# Designing a helical minibinder for RsfS

This site on ribosomal silencing factor RsfS, from unclassified Elusimicrobiota, poses a mixed chemical problem. Aromatic and aliphatic side chains lie beside acidic ones, so a binder has to cover greasy surface without stranding charges away from water.

Target sequence: MSKINYLKLAKEAAKIADGKKCSAVLLLSMKKFTVIAEYFVIATAESSPQRNAVINAVEKHFNESGGPAVLHRDGRSSESWSALDYGGLIIHIMSPEARSFFCLEKIWDGARQLEF

Starting binder sequence: SAEEKIEELKKELEEVLEKGEAQLDEALEEIIETSSGSEVESLAKLAIGHFKPFVRIQKSIFEQRVKEVLENQ

Here is the predicted structure of the unmutated complex.
Amino acid sequence: MSKINYLKLAKEAAKIADGKKCSAVLLLSMKKFTVIAEYFVIATAESSPQRNAVINAVEKHFNESGGPAVLHRDGRSSESWSALDYGGLIIHIMSPEARSFFCLEKIWDGARQLEF
Amino acid sequence: SAEEKIEELKKELEEVLEKGEAQLDEALEEIIETSSGSEVESLAKLAIGHFKPFVRIQKSIFEQRVKEVLENQ
């Protein structure tokens, strides 16, 4: 069984969020900072419909391209913050308000931002 | 061992929640310093309201990792 290429998946997810007009899209390398994932994608969506559109597009893309199934979802019906957990990749999609109160990237200060 | 992995996860969750609480405390301090007394309560409730999903999401991710550890023993 081939190893899952979480960097490739993370770049694909970040491009989808950017393509759906999310702002402040970040791709972070997390291996040195947490045991829970290798990469985070963090994006800001202005509305719940935009957030749900990104979630649906990521899941559809990974399903259609032979990527992994999501392990766990949280916050899909939330007004402010949804997470998709793919194991080595976690995707956070946040409202502007949640993003401004919690600078999530600073919790793991020093994590390297990657281009996508 | 499974026990060691779960303890590591618990410790990391505690550190993450502590850092999130520190961010909330900083936001509350700023609200108190920059807002009129009549606005402070509503702004504080808003900030605290965003802390709830932060805690819930972090706990759910760590719980998933605990389940994976238990499934692999």

The 73-residue binder meets the site with two helices. All structures and outcomes here are computed rather than measured, with each mutation's effect inferred from a model's assessment of the predicted interface. Each variant is built on the best design so far, the incumbent. Residues belong to the binder unless marked as the target's.

## 1. Q23->E/F54->D

The model says Q23->E/F54->D greatly weakens the interface. In the starting design, Q23 on helix 1 hydrogen-bonds to the backbone of target C103, and F54 on helix 2 rests against target W81, L104 and I107. The variant cannot be placed reliably. Burying carboxylates here is probably costly, though neither mutation is tested alone.

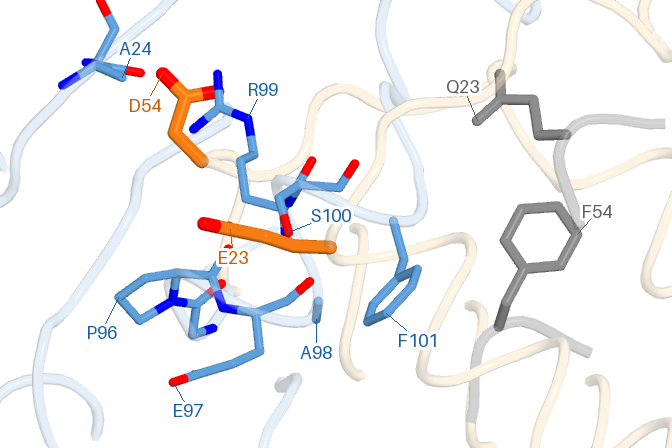
Q23->E/F54->D overlaid on the incumbent's pose, with old side chains gray, new ones orange and target residues, including E97, A98 and F101, blue. The close-ups each come from a single predicted structure, whose polar contacts are dashed; the text follows the consensus of the predictions, so the two can differ.

## 2. E12->Y/A27->I/S60->E

With E12->Y/A27->I/S60->E in place, predicted binding is far weaker than the incumbent's. On helix 1, E12 originally hydrogen-bonds to target T34 and V35, and A27 touches target F101. On helix 2, S60 hydrogen-bonds to target D74, which a glutamate might repel. Without a dependable variant structure, that remains conjecture.

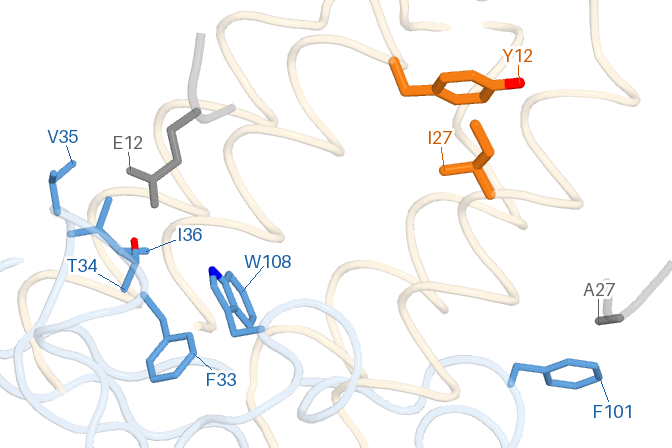
E12->Y/A27->I overlaid on the incumbent's pose, near target T34, V35 and F101.

## 3. A27->E/F62->Y

After A27->E/F62->Y, the binder is predicted to hold on more tightly, and both mutations carry forward. E27 still meets target F101, and Y62 on helix 2 still meets target I36. Some contacts elsewhere disappear, including K19's hydrogen bond to the backbone of target I107, so the contacts do not explain the gain.

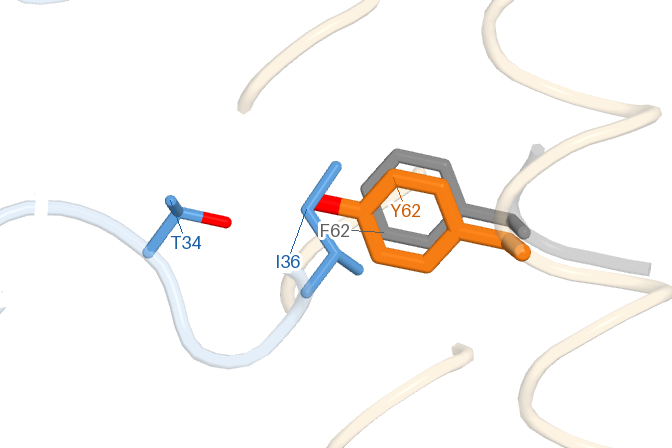
F62->Y beside target T34 and I36.

## 4. L9->V/L46->R/I57->Y

Given L9->V/L46->R/I57->Y, the model expects sharply diminished binding. V9 on helix 1 touches target V35. On helix 2, R46 trades contact with target F101 for a salt bridge to target E97, while Y57 leaves target A83 and hydrogen-bonds to the backbone of target W81. S60 loses its bond to target D74. The new polar contacts apparently fail to repay these losses.

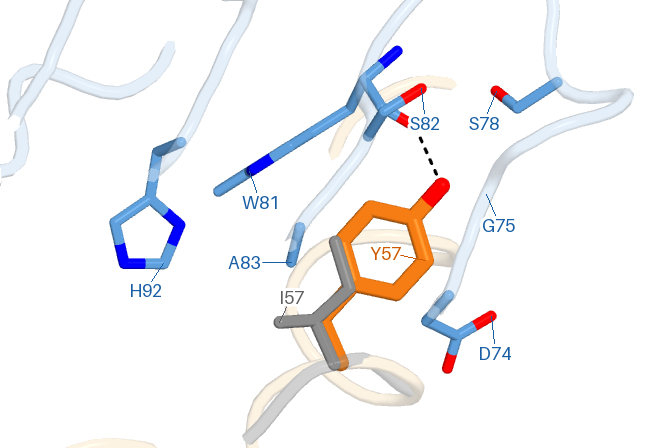
I57->Y among target D74, W81 and A83.

## 5. K19->L/F51->L

Predicted affinity after K19->L/F51->L stands far below the incumbent's. Beforehand, K19 on helix 1 lies against target I107, and F51 on helix 2 only grazes target F102. The variant's placement is uncertain, and these modest contacts do not account for so large a drop.

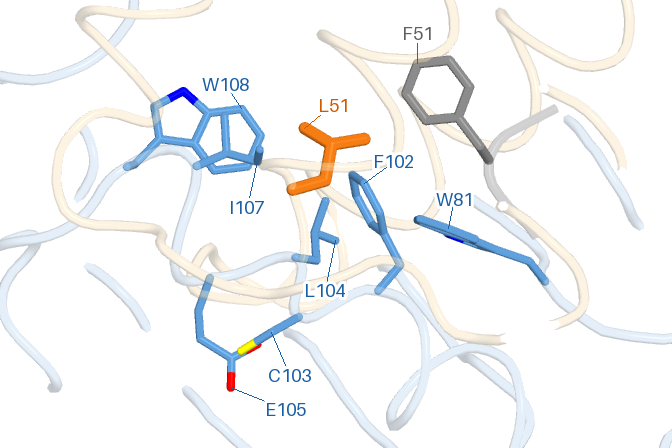
F51->L overlaid on the incumbent's pose, near target F102, L104 and I107.

## 6. P53->I/Q64->R

With P53->I/Q64->R, computed binding goes up, making this the incumbent. Where Q64 only brushes the target, R64 lies against target H72 and forms salt bridges with target D74 and D85. R56 switches its salt bridge from target D74 to target E79. I53 keeps the contact with target W81 while removing a proline from helix 2. Better charge pairing and a more regular helix could both contribute.

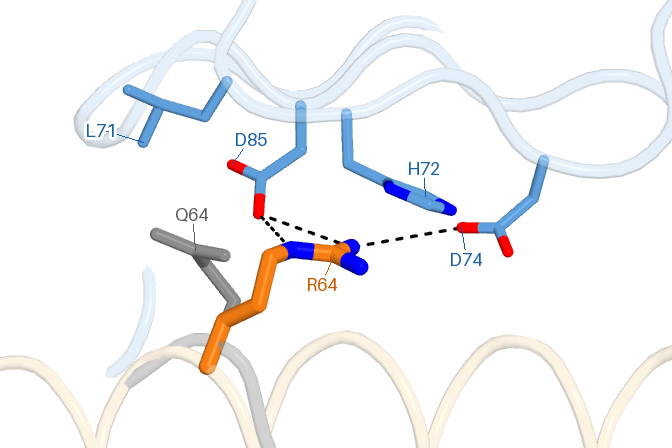
Q64->R beside target H72, D74 and D85.

## 7. E26->L/F54->Y

The model says E26->L/F54->Y weakens the interface. Position 26 on helix 1 loses its glancing contact with target K106. Y54 keeps the phenylalanine's neighbours, target W81, F102, L104 and I107, but Q23 lets go of target C103. A hydroxyl may sit poorly in such nonpolar surroundings, although its effect is not isolated.

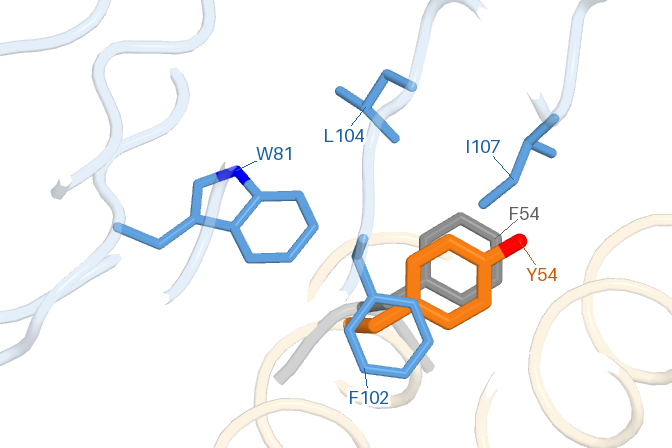
F54->Y among target W81, F102, L104 and I107.

## 8. E12->L/E39->L/H50->I

With E12->L/E39->L/H50->I in place, predicted binding is stronger, and all three mutations are kept. L12 exchanges hydrogen bonds to target T34 and V35 for contact with target F33. On helix 2, I50 gives up a hydrogen bond to target S80 but adds target W81, E97 and F102 to its contacts with target A98 and F101. L39 makes no lasting contact. Broader nonpolar coverage is a plausible cause.

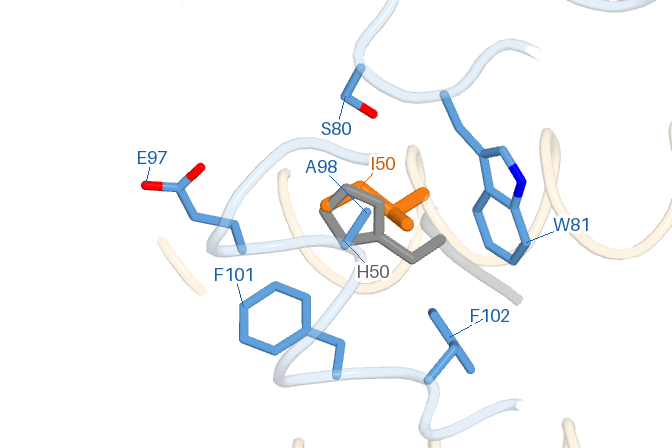
H50->I among target W81, E97, A98, F101 and F102.

## 9. L12->E/S60->F

After L12->E/S60->F, the modelled binder holds on more loosely than the incumbent. E12 recovers its hydrogen bonds to target T34 and V35 but leaves target F33. F60 leans on target H72 and cannot hydrogen-bond to target D74 as serine does. Either the returning charge or the added bulk could be responsible.

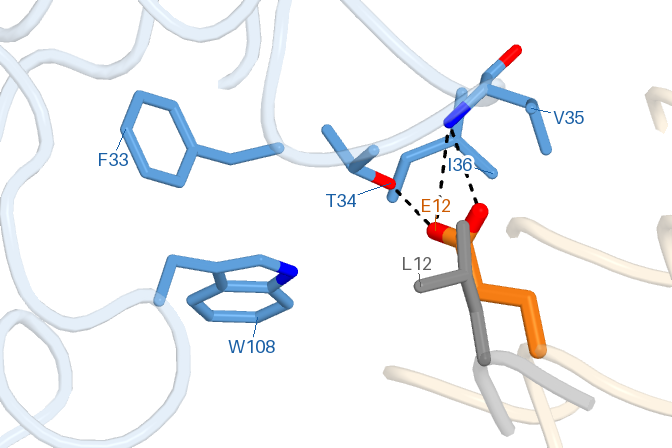
L12->E beside target F33, T34 and V35.

## 10. L46->R/A47->F

Given L46->R/A47->F, the model expects diminished binding. R46 again pairs with target E97 at the expense of leucine's contact with target F101. Neighbouring F47 reaches both of those target residues, while L24 on helix 1 separates from target F102. Larger side chains here may disturb the fit around the target's aromatic rings.

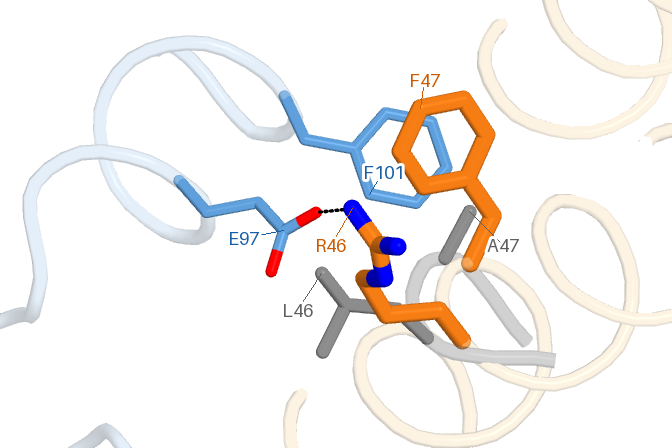
L46->R/A47->F beside target E97 and F101.

## 11. G20->R/Q23->V/F51->L

Computed affinity after G20->R/Q23->V/F51->L falls far below the incumbent's, and no trustworthy complex emerges. G20 on helix 1 sits near target F102 and I107, where arginine may not fit. Valine cannot reproduce Q23's hydrogen bond to the backbone of target C103, and L51 removes a ring that meets target F102. Any of these could matter.

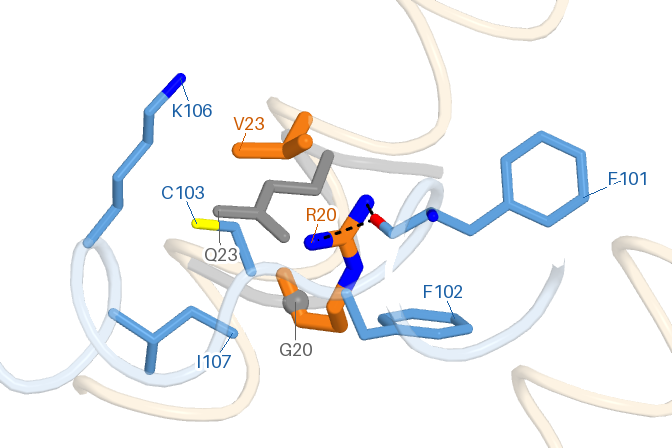
G20->R/Q23->V near target F102, C103 and I107.

## 12. F51->W/R65->E

With F51->W/R65->E, predicted binding drops steeply, leaving the bound arrangement unresolved. In the incumbent, R65 on helix 2 forms a salt bridge with target D85 and hydrogen-bonds to the backbones of target I36 and G87. Glutamate reverses the charge and lacks the donors, while W51 might crowd target F102.

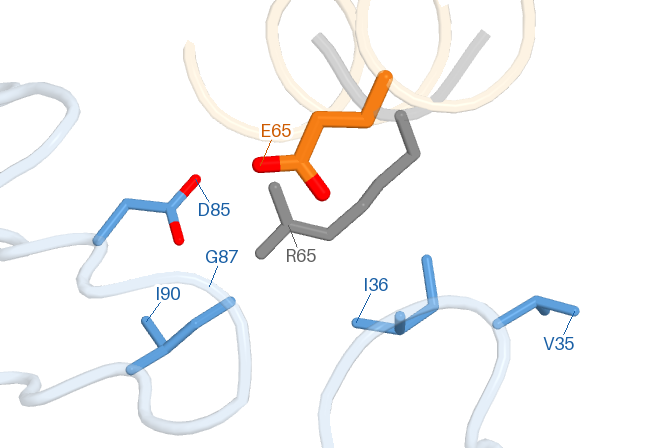
R65->E overlaid on the incumbent's pose, near target I36, D85 and G87.

## 13. A47->W/I61->L

The model says A47->W/I61->L weakens the interface. L61 on helix 2 retains contact with target I36 and I90. W47 covers target E97 and F101, but L46 loses target F101, and Q23 and L24 lose target F102. As in variant 10, a large ring at 47 may displace its neighbours.

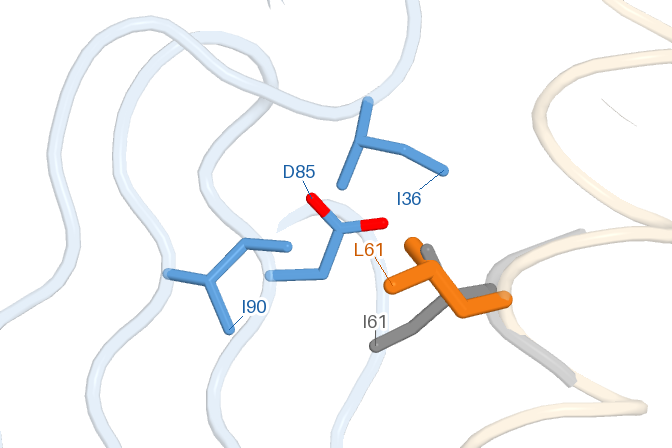
I61->L beside target I36, D85 and I90.

## 14. I50->K/I61->V

With I50->K/I61->V in place, modelled binding is much weaker than the incumbent's. V61 still reaches target I36 and I90, whereas K50 keeps only target F101 from isoleucine's broad footprint. Q23 also loses its hydrogen bond to target C103. A charge in the aromatic patch seems the likelier cause, though the shorter valine may contribute.

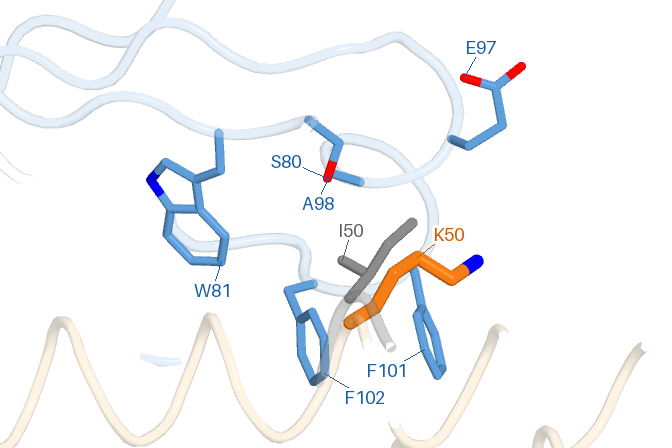
I50->K among target W81, E97, F101 and F102.

## 15. L46->Y/F51->G/S60->H

After L46->Y/F51->G/S60->H, the binder is expected to grip more loosely. Y46 preserves contact with target E97 and F101, but G51 scarcely reaches target F102. H60 hydrogen-bonds to target H72 and D74 while R64 loses its packing and salt bridge there, suggesting competition. The drop is milder than in the variants carrying L51, so lost bulk at 51 is unlikely to explain those alone.

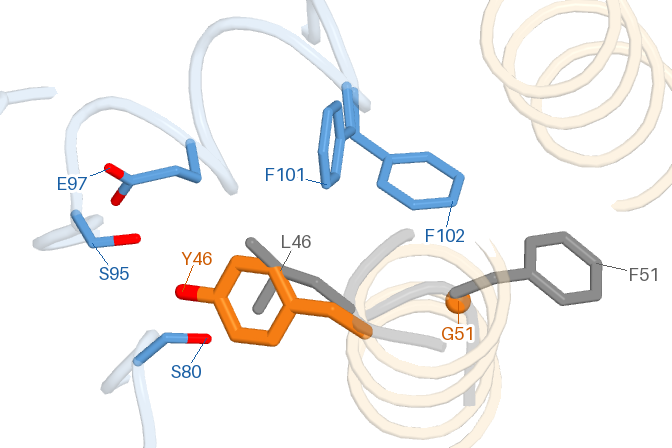
L46->Y/F51->G near target E97, F101 and F102.

## 16. K5->R/S60->G

Given K5->R/S60->G, the model expects essentially unaltered binding, and the incumbent stays. Position 5 on helix 1 skims target V35 either way. G60 drops the hydrogen bond to target D74, whose salt bridge passes from R64 to R56. The serine's bond therefore appears dispensable.

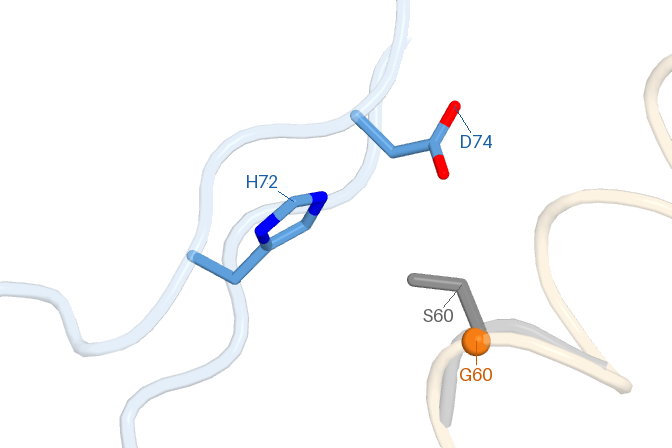
S60->G beside target H72 and D74.

## The resulting design

The best design is variant 8, predicted to bind far better than the start. It carries E12->L/A27->E/E39->L/H50->I/P53->I/F62->Y/Q64->R.

Final sequence: SAEEKIEELKKLLEEVLEKGEAQLDEELEEIIETSSGSLVESLAKLAIGIFKIFVRIQKSIYERRVKEVLENQ

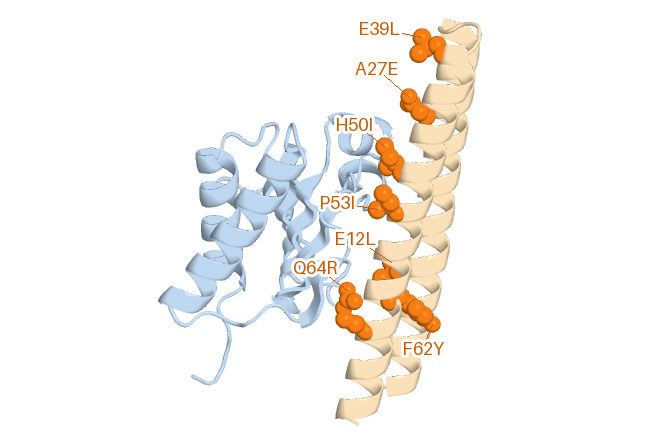
The whole final complex, with the target pale blue, the binder pale orange and side chains that differ from the start as orange spheres.

## What RsfS wants from a binder

The predictions favor a nonpolar centre bordered by positive charge. Because every variant combines mutations, preferences at single positions remain inferences.

Helix 2 carries most of the interface. Hydrophobic L46, I50, F51, I53, F54 and I57 cover the surface around target W81, F101 and F102, and I61 meets target I36 and I90. Arginines at 56, 64 and 65 pair with the acidic group of target D74, E79 and D85. On helix 1, the favored design sets leucine at 12 against target F33, while K19 and Q23 hydrogen-bond to the target backbone at I107 and C103.

The predictions disfavor variants with charge at 50 or 54, arginine at 46, large rings at 47, acid at 65, or replacements for Q23 or F51. Position 60 accepts serine or glycine, whereas every variant with something larger there fares worse. A new hydrogen bond or salt bridge is no assurance of better predicted binding, especially when it costs nonpolar contact.